The site on this RelE-like cytotoxic translational repressor, from a toxin-antitoxin system of Pseudomonadota, posed a problem of mixed chemistry. Nonpolar side chains from its strands and helices lay beside acidic, basic and amide groups, so a binder had to cover a greasy surface while accommodating its polar border.

The target sequence was: METKPITIVEIPAFLTAAGAIWTDEERAELIDYVARNPESGNVIPGTGGVRKLRWGRAGIGKRGGARVIYFYYRTDAPIYMLSAYAKAANVDLTPDQKKQVTKLTAILKEHHAVKGD

The starting binder, a helical miniprotein of 84 residues, was: MKTVFEEIAEAVKALVEFLGFSGEEVVELMDILYKGFPPPEEQEKEYKEGVEYAFKEQIKYYKKKGQFKKAKELKKAYEKWLKQ

A model of the two together, with the target as the first chain:
Amino acid sequence: METKPITIVEIPAFLTAAGAIWTDEERAELIDYVARNPESGNVIPGTGGVRKLRWGRAGIGKRGGARVIYFYYRTDAPIYMLSAYAKAANVDLTPDQKKQVTKLTAILKEHHAVKGD
Amino acid sequence: MKTVFEEIAEAVKALVEFLGFSGEEVVELMDILYKGFPPPEEQEKEYKEGVEYAFKEQIKYYKKKGQFKKAKELKKAYEKWLKQ
């Protein structure tokens, strides 16, 4: 089988947050970009692999755009779009937020774990 | 054009039908995300209403398909989420 396209799963929290930031067409462009460039976001240390990506909006540029929170584990598992926030939302996760997110990445990794040979 | 509520319902369906998550796992994921990345205050009502809509639609879908055990389990998971 040829290389599979990466599946994107948009979690309810992401859908609500993204709906307030982007049009449907802009969101589709973001989703396509992340699917093609899954490692483009920077890994947030202490989260088990959650990434933060800055994504522009029309006429705003990178500095004033939004940030996308997503999880990428393996090429044969979905990318999970977890949340998004515009502008002055908290840039750094607190230690408690990192702890919570690590629980989430553990659940997702276990769900998509490859069975041992 | 889909509403946000319809999109959230499709997301819940994808998690339980296509990806094989249990209702309890979906609730756990949502609770973790709420604590780590809470919705902006102005979106909190819409988020909670959309989640309610999504769970009710998925339960209705299970009942229509005769999958009453899955409907009951999903309802229990949603009720647990409401208490958090």

Nothing was measured in the laboratory: all structures were predicted, and each effect was judged from the computed interface. Every step made substitutions in the reference, meaning the best binder so far, which changed only when a variant surpassed it.

## Step 1: Positions 7, 28 and 47

E7V+E28L+Y47F scored far below the starting design. Binder Glu7 had formed a salt bridge with target Arg27, Glu28 had rested against target Ile107, and Tyr47 had covered target Pro12, Ala13 and Thr16. The variant lacked both carboxylates and the phenolic hydroxyl, but it could not be placed reliably, so the damaging change was not identified.

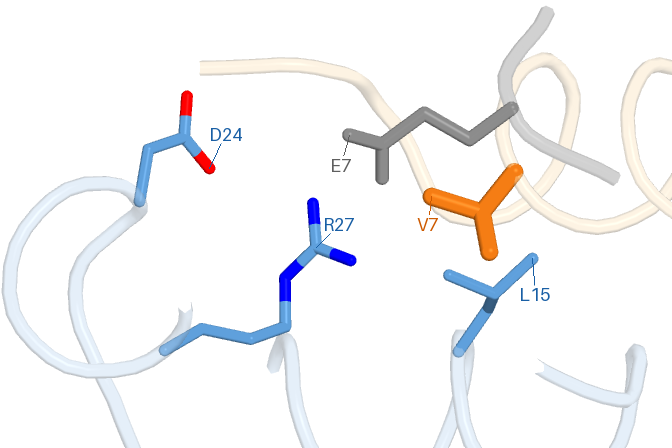
E7V laid onto the earlier pose, with the old side chain gray, the new one orange, and target Leu15, Asp24 and Arg27 blue. Each close-up shows one of several predicted models, with close polar atoms joined by dashes; some don't hold up in repeat predictions, and the text doesn't count them.

## Step 2: Positions 8 and 28

I8L+E28M was strongly disfavored by the calculation. In the first helix, binder Ile8 had fitted against target Pro12 and Leu15. Leucine moves the branch point and may have spoiled that fit, though the charge lost at position 28 could also have mattered. No dependable binding mode emerged.

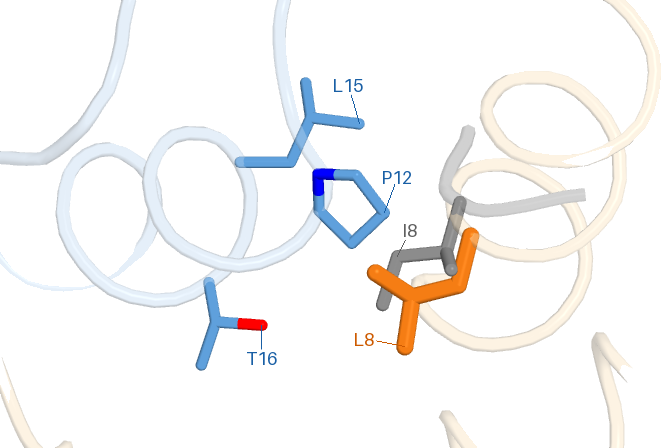
I8L beside target Pro12, Leu15 and Thr16.

## Step 3: Positions 7, 19 and 28

E7D+L19H+E28V scored below the reference. The binder's shorter Asp7 lost the bridge to target Arg27, and Val28 only grazed target Ile107. Binder His19 left target Val9 and Tyr80 for Thr7, Ala77 and Pro78. The binder shifted, and its Ile8, Leu15 and Leu29 each lost nonpolar contact, which new interactions with target Thr16 and Asp24 apparently did not repay.

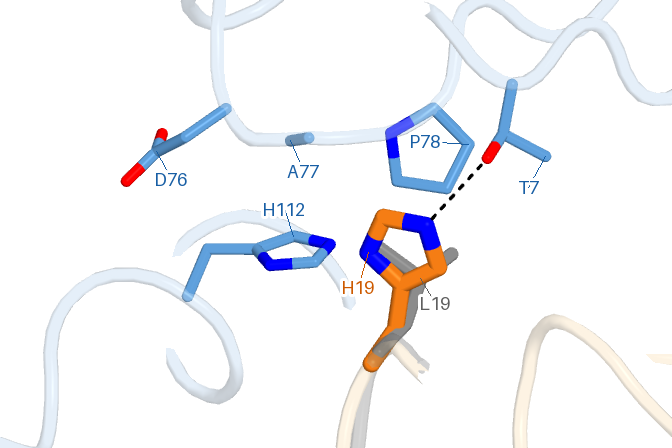
L19H near target Thr7, Ala77 and Pro78, with the old binder laid onto the new pose.

## Step 4: Positions 28, 37 and 43

E28G+F37S+Q43L was predicted to diminish binding sharply, leaving the binder's placement uncertain. Its loop residue Phe37 had nestled among target Ile69, Ser83, Leu93 and Val101, a space serine could hardly fill. That was a plausible cause, although glycine may also have weakened the second helix. Binder Gln43 had been peripheral.

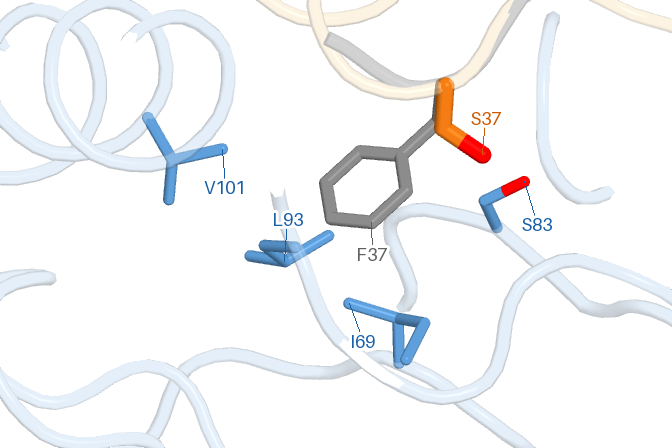
F37S laid onto the earlier pose, among target Ile69, Ser83, Leu93 and Val101.

## Step 5: Positions 15, 20 and 43

L15F+G20H+Q43F fell far below the reference. Binder Leu15 had lain against target Ile11, while Gly20, in a loop, had skimmed target His111. The added rings may have crowded the interface or strained that loop, but no trustworthy complex was available to check.

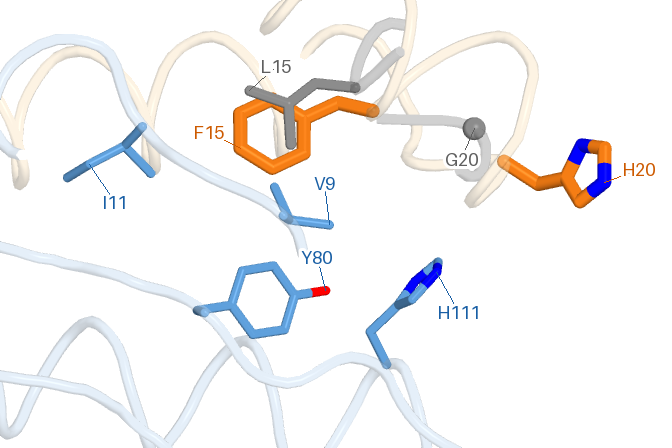
L15F and G20H near target Val9, Ile11, Tyr80 and His111.

## Step 6: Position 19

L19A alone was heavily disfavored, and the binder no longer had a well-defined position. Its Leu19 had touched target Val9 and Tyr80 and made a backbone hydrogen bond to target His111. Since alanine retains the backbone groups, the loss probably reflected a side chain too short to reach the target.

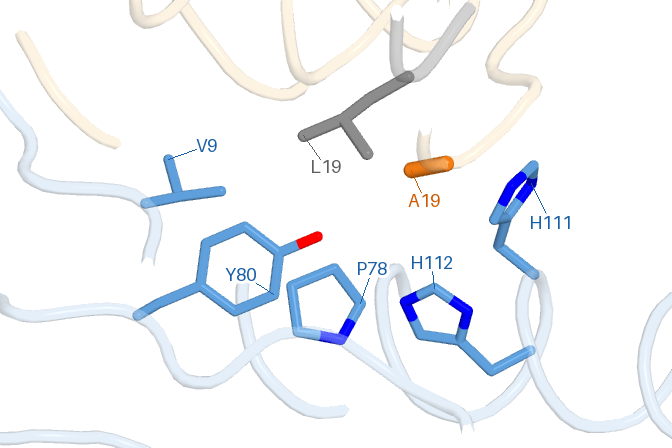
L19A facing target Val9, Tyr80 and His111.

## Step 7: Positions 20 and 46

G20N+E46D scored below the reference. Binder Asn20 brushed target His111 just as glycine had, and Asp46 gave up a marginal contact with target Thr16. These small differences did not explain the decline.

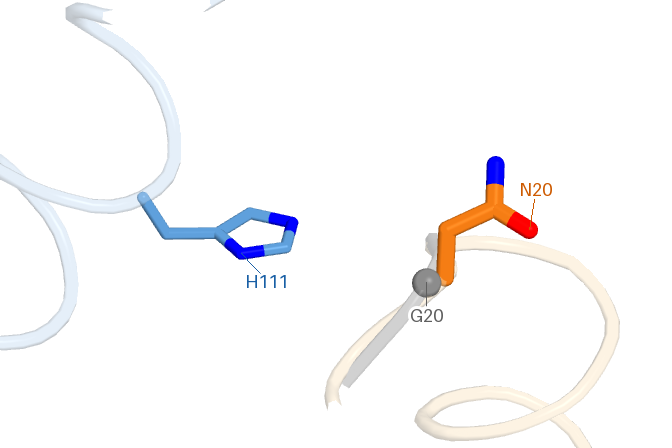
G20N next to target His111.

## Step 8: Position 1

M1N was favored by the calculation and became the reference. The binder's terminal methionine had scarcely met target Asp24, and asparagine made no lasting contact. A polar residue may suit an exposed chain end, but the interface offered no explanation.

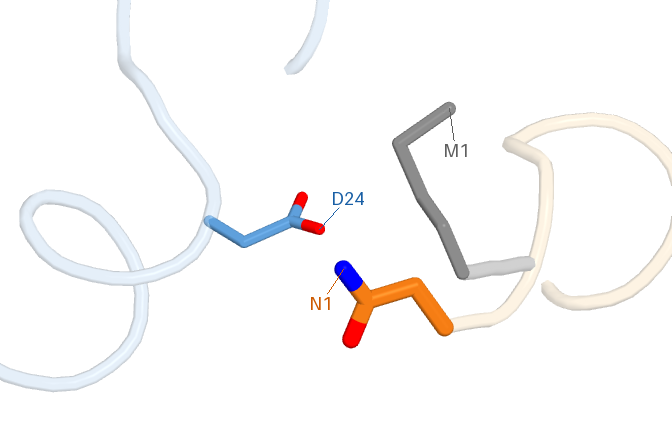
M1N near target Asp24.

## Step 9: Positions 12 and 47

V12I+Y47Q was predicted to diminish binding. Binder Ile12, like valine, remained at the fringe of target Pro12. In the third helix, Gln47 kept target Thr16 but lost Pro12 and Ala13, suggesting that a flexible amide covered this patch less well than a flat ring. Binder Phe37 also lost a backbone hydrogen bond to target Tyr85.

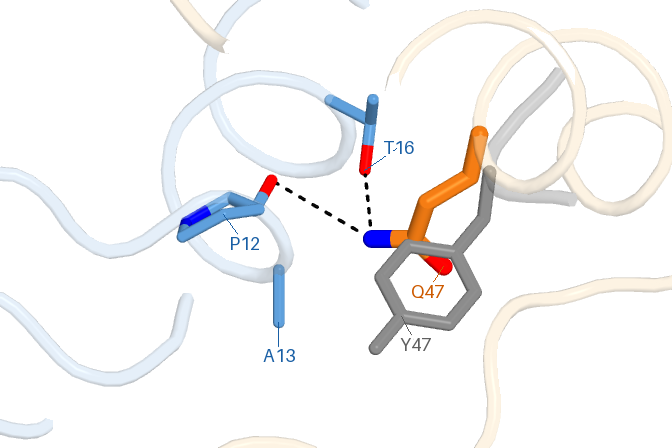
Y47Q over target Pro12, Ala13 and Thr16.

## Step 10: Positions 19 and 29

L19I+L29A scored far below the reference. Binder Ile19 retained target Val9 but exchanged Tyr80 for Pro78. Binder Leu29 had wedged against target Leu104, Ile107 and Leu108, whereas alanine hardly reached Leu104, and binder Phe37 drew away from target Ile69 and Tyr85. A cavity beside the target helix was a likely cause, though neither substitution was tested alone.

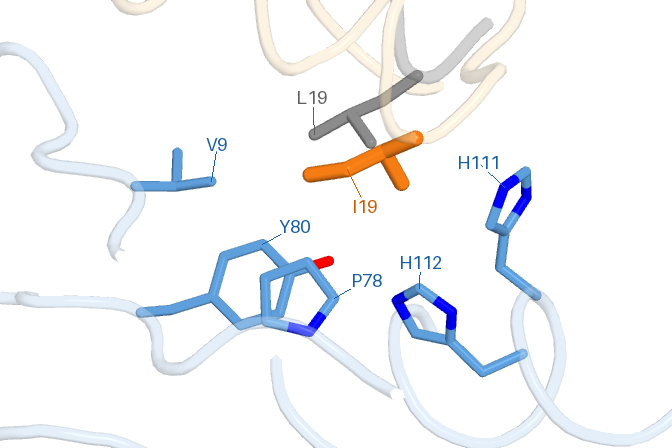
L19I near target Val9, Pro78 and Tyr80.

## Step 11: Positions 4 and 7

V4H+E7K was predicted to boost binding and was carried forward. Binder Glu7 had paired with target Arg27 while lying near the like-charged Asp24. Lysine reversed this arrangement, bridging to Asp24 and lying near Arg27. At position 4, histidine met target Thr16 where valine had met Leu15, and binder Leu33 lost target Ile11. Asp24 may have been the better charge partner, but His4 could equally have supplied the gain.

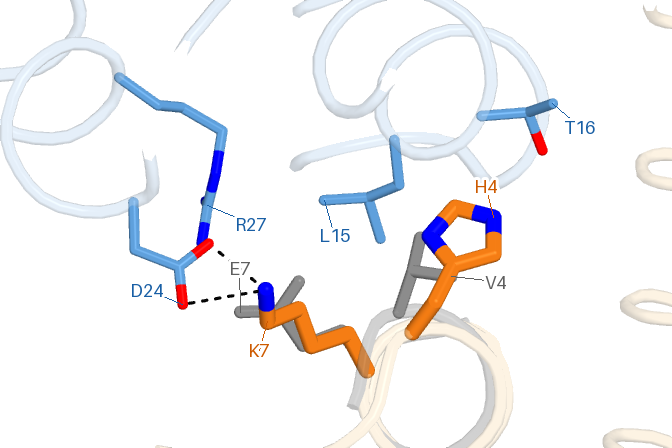
E7K and V4H beside target Leu15, Thr16, Asp24 and Arg27.

## Step 12: Positions 44 and 47

E44K+Y47N was strongly disfavored, and no convincing complex was obtained. Binder Glu44 had made no persistent target contact, so suspicion fell on removing the Tyr47 ring from target Pro12, Ala13 and Thr16, as in step 9. An indirect effect of the charge reversal remained possible.

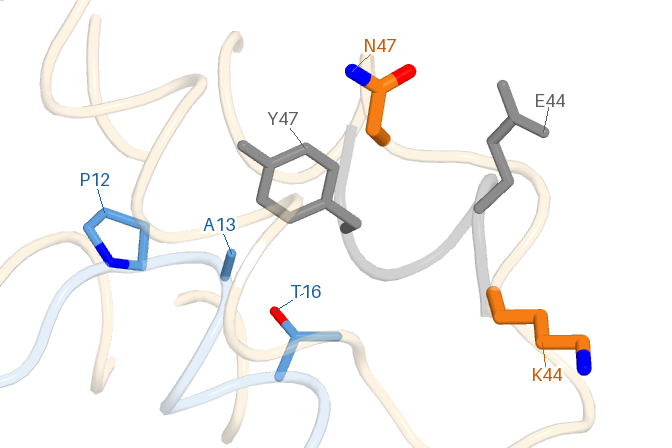
Y47N and E44K laid onto the earlier pose, with target Pro12, Ala13 and Thr16.

## Step 13: Positions 14, 36 and 52

A14M+G36V+E52I scored above the reference and replaced it. Binder Met14 reached target Val9, which alanine had not, and Val36 settled against target Leu93, Gln97 and Val101, which glycine had only approached. Ile52 stayed clear of the target. Binder Leu33 regained target Ile11 and Gln43 met target Ala20, while Lys35 lost target Gln100 and Phe37 lost target Val50 and Val101. Filling vacant nonpolar space plausibly helped, although the contributions were not separated.

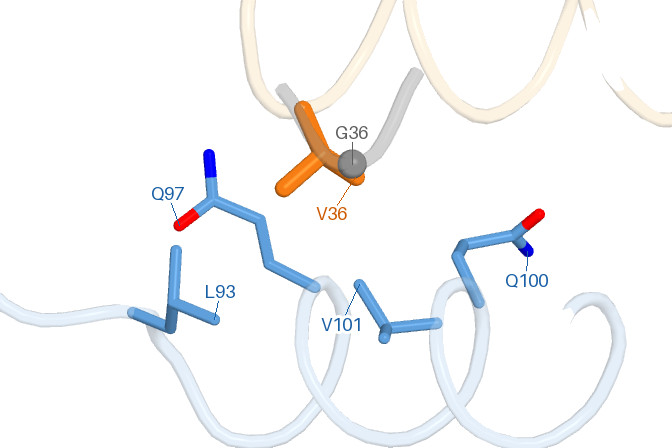
G36V among target Leu93, Gln97, Gln100 and Val101.

## Step 14: Position 11

A11S scored about level with the reference and was not kept. Binder Ser11 preserved alanine's contact with target Pro12 and added a hydrogen bond to the backbone of target Glu10. That bond perhaps only offset the cost of taking a hydroxyl out of water.

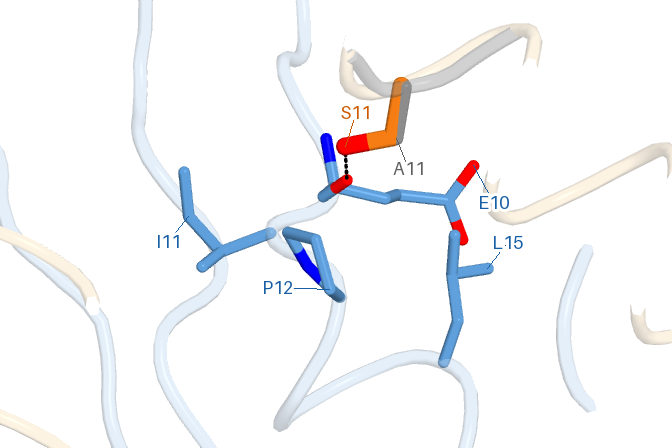
A11S beside target Glu10, Ile11, Pro12 and Leu15.

## Step 15: Positions 11 and 19

A11S+L19Q left predicted binding essentially unchanged. Ser11 behaved as before. Binder Gln19 maintained contact with target Val9 and made a backbone hydrogen bond to target His111, which Leu19 lacked in this reference. Binder Leu15 also reached target Val9. Glutamine's methylene groups may have stood in for leucine.

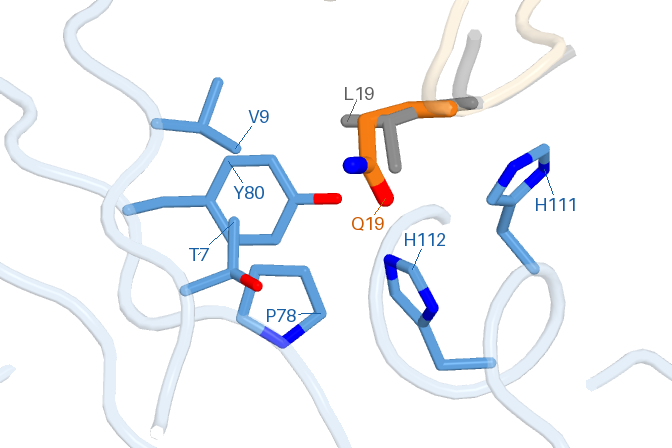
L19Q near target Val9, Tyr80 and His111.

## Step 16: Positions 11, 19 and 30

A11S+L19Q+M30L was neither favored nor disfavored. Beyond the contacts of step 15, binder Leu30 sat closer against target Pro12 than methionine had, and Leu33 reached target Ala13. The added coverage brought no evident benefit.

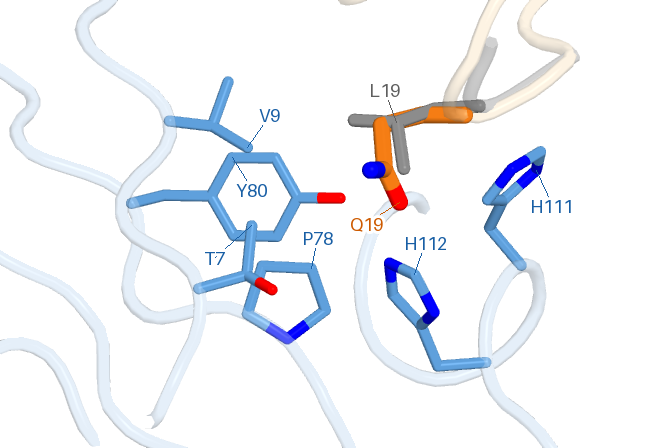
L19Q with target Val9, Pro78 and His111.

## Step 17: Positions 14, 28 and 43

M14Y+E28Q+Q43Y roughly matched the reference. Binder Tyr14 kept target Val9, and Gln28 kept target Ile107 but forfeited the salt bridge that Glu28 now made with target Lys103. Binder Tyr43 spread across target Thr16, Gly19 and Ala20, hydrogen bonding to the Gly19 backbone. Binder Leu33 and Pro40 gained contacts, while Val36 lost target Leu93 and Tyr47 lost target Ala13. Gains and losses may have cancelled.

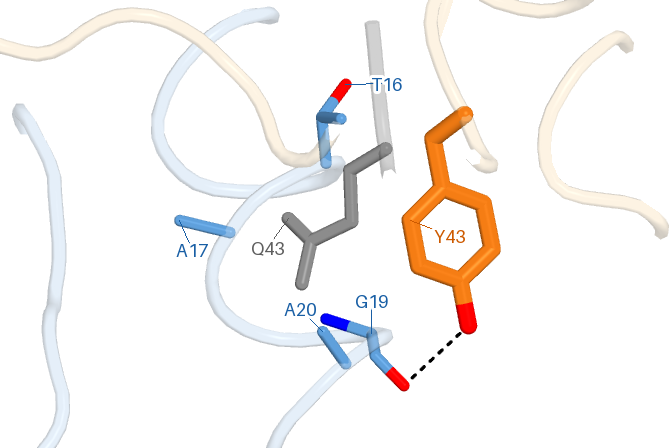
Q43Y along target Thr16, Ala17, Gly19 and Ala20.

## Step 18: Position 19

L19Q alone made no appreciable computed difference, so the reference stood. Binder Gln19 again touched target Val9 and bonded through its backbone to target His111. Beside step 6, this suggested that reach mattered more than a wholly nonpolar side chain, although Met14, now also on target Val9, may have made the position more forgiving.

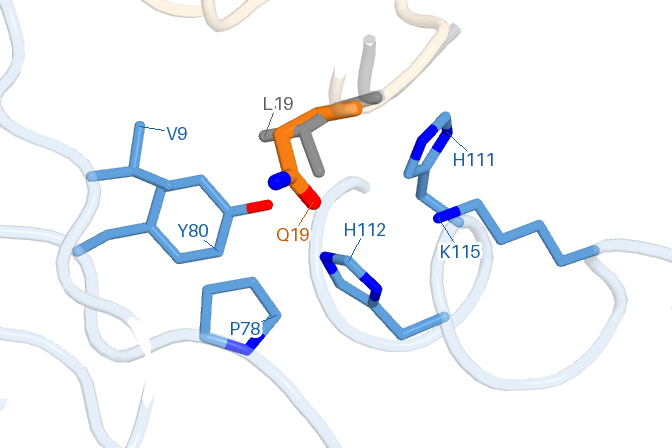
L19Q beside target Val9, His111 and Lys115.

## What the predictions favored

The best design was that of step 13, carrying M1N+V4H+E7K+A14M+G36V+E52I. It scored far above the start, with a confidently modelled interface.

Its sequence was: NKTHFEKIAEAVKMLVEFLGFSGEEVVELMDILYKVFPPPEEQEKEYKEGVIYAFKEQIKYYKKKGQFKKAKELKKAYEKWLKQ

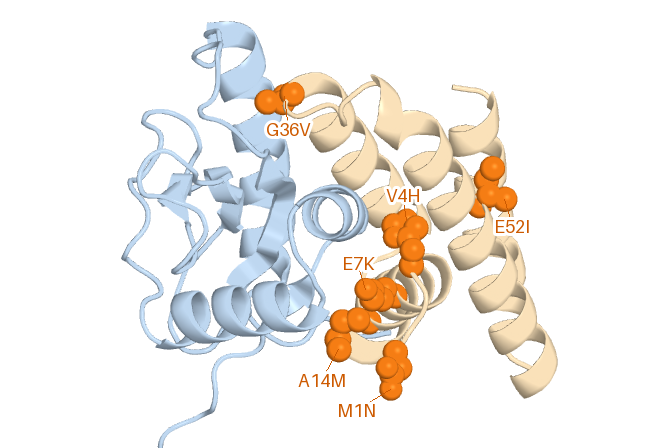
The final complex, with the target pale blue, the binder pale orange and the side chains that differ from the start as orange spheres.

The predictions favored broad nonpolar coverage. Binder Ile8, Met14, Leu15 and Leu19 lined the target stretch from Val9 to Leu15. Binder Phe21, Leu29, Ile32 and Leu33 followed the target helix bearing Leu104 and Leu108, while Val36 and Phe37 enclosed target Leu93. A ring at binder position 47 appeared to suit target Pro12, Ala13 and Thr16. At the border, binder Lys7 and Glu28 paired with target Asp24 and Lys103, though neither bridge was shown to be essential.

The clearest thing to avoid was truncating binder position 19, which accepted leucine or, in the final background, glutamine. Combined substitutions also argued against small residues at 29 and 37, amides at 47, and replacing Ile8, Leu15 or Gly20. Extra hydrogen bonds from positions 11, 19 and 43 brought no net predicted gain, whereas larger nonpolar side chains at 14 and 36, where space remained, accompanied one.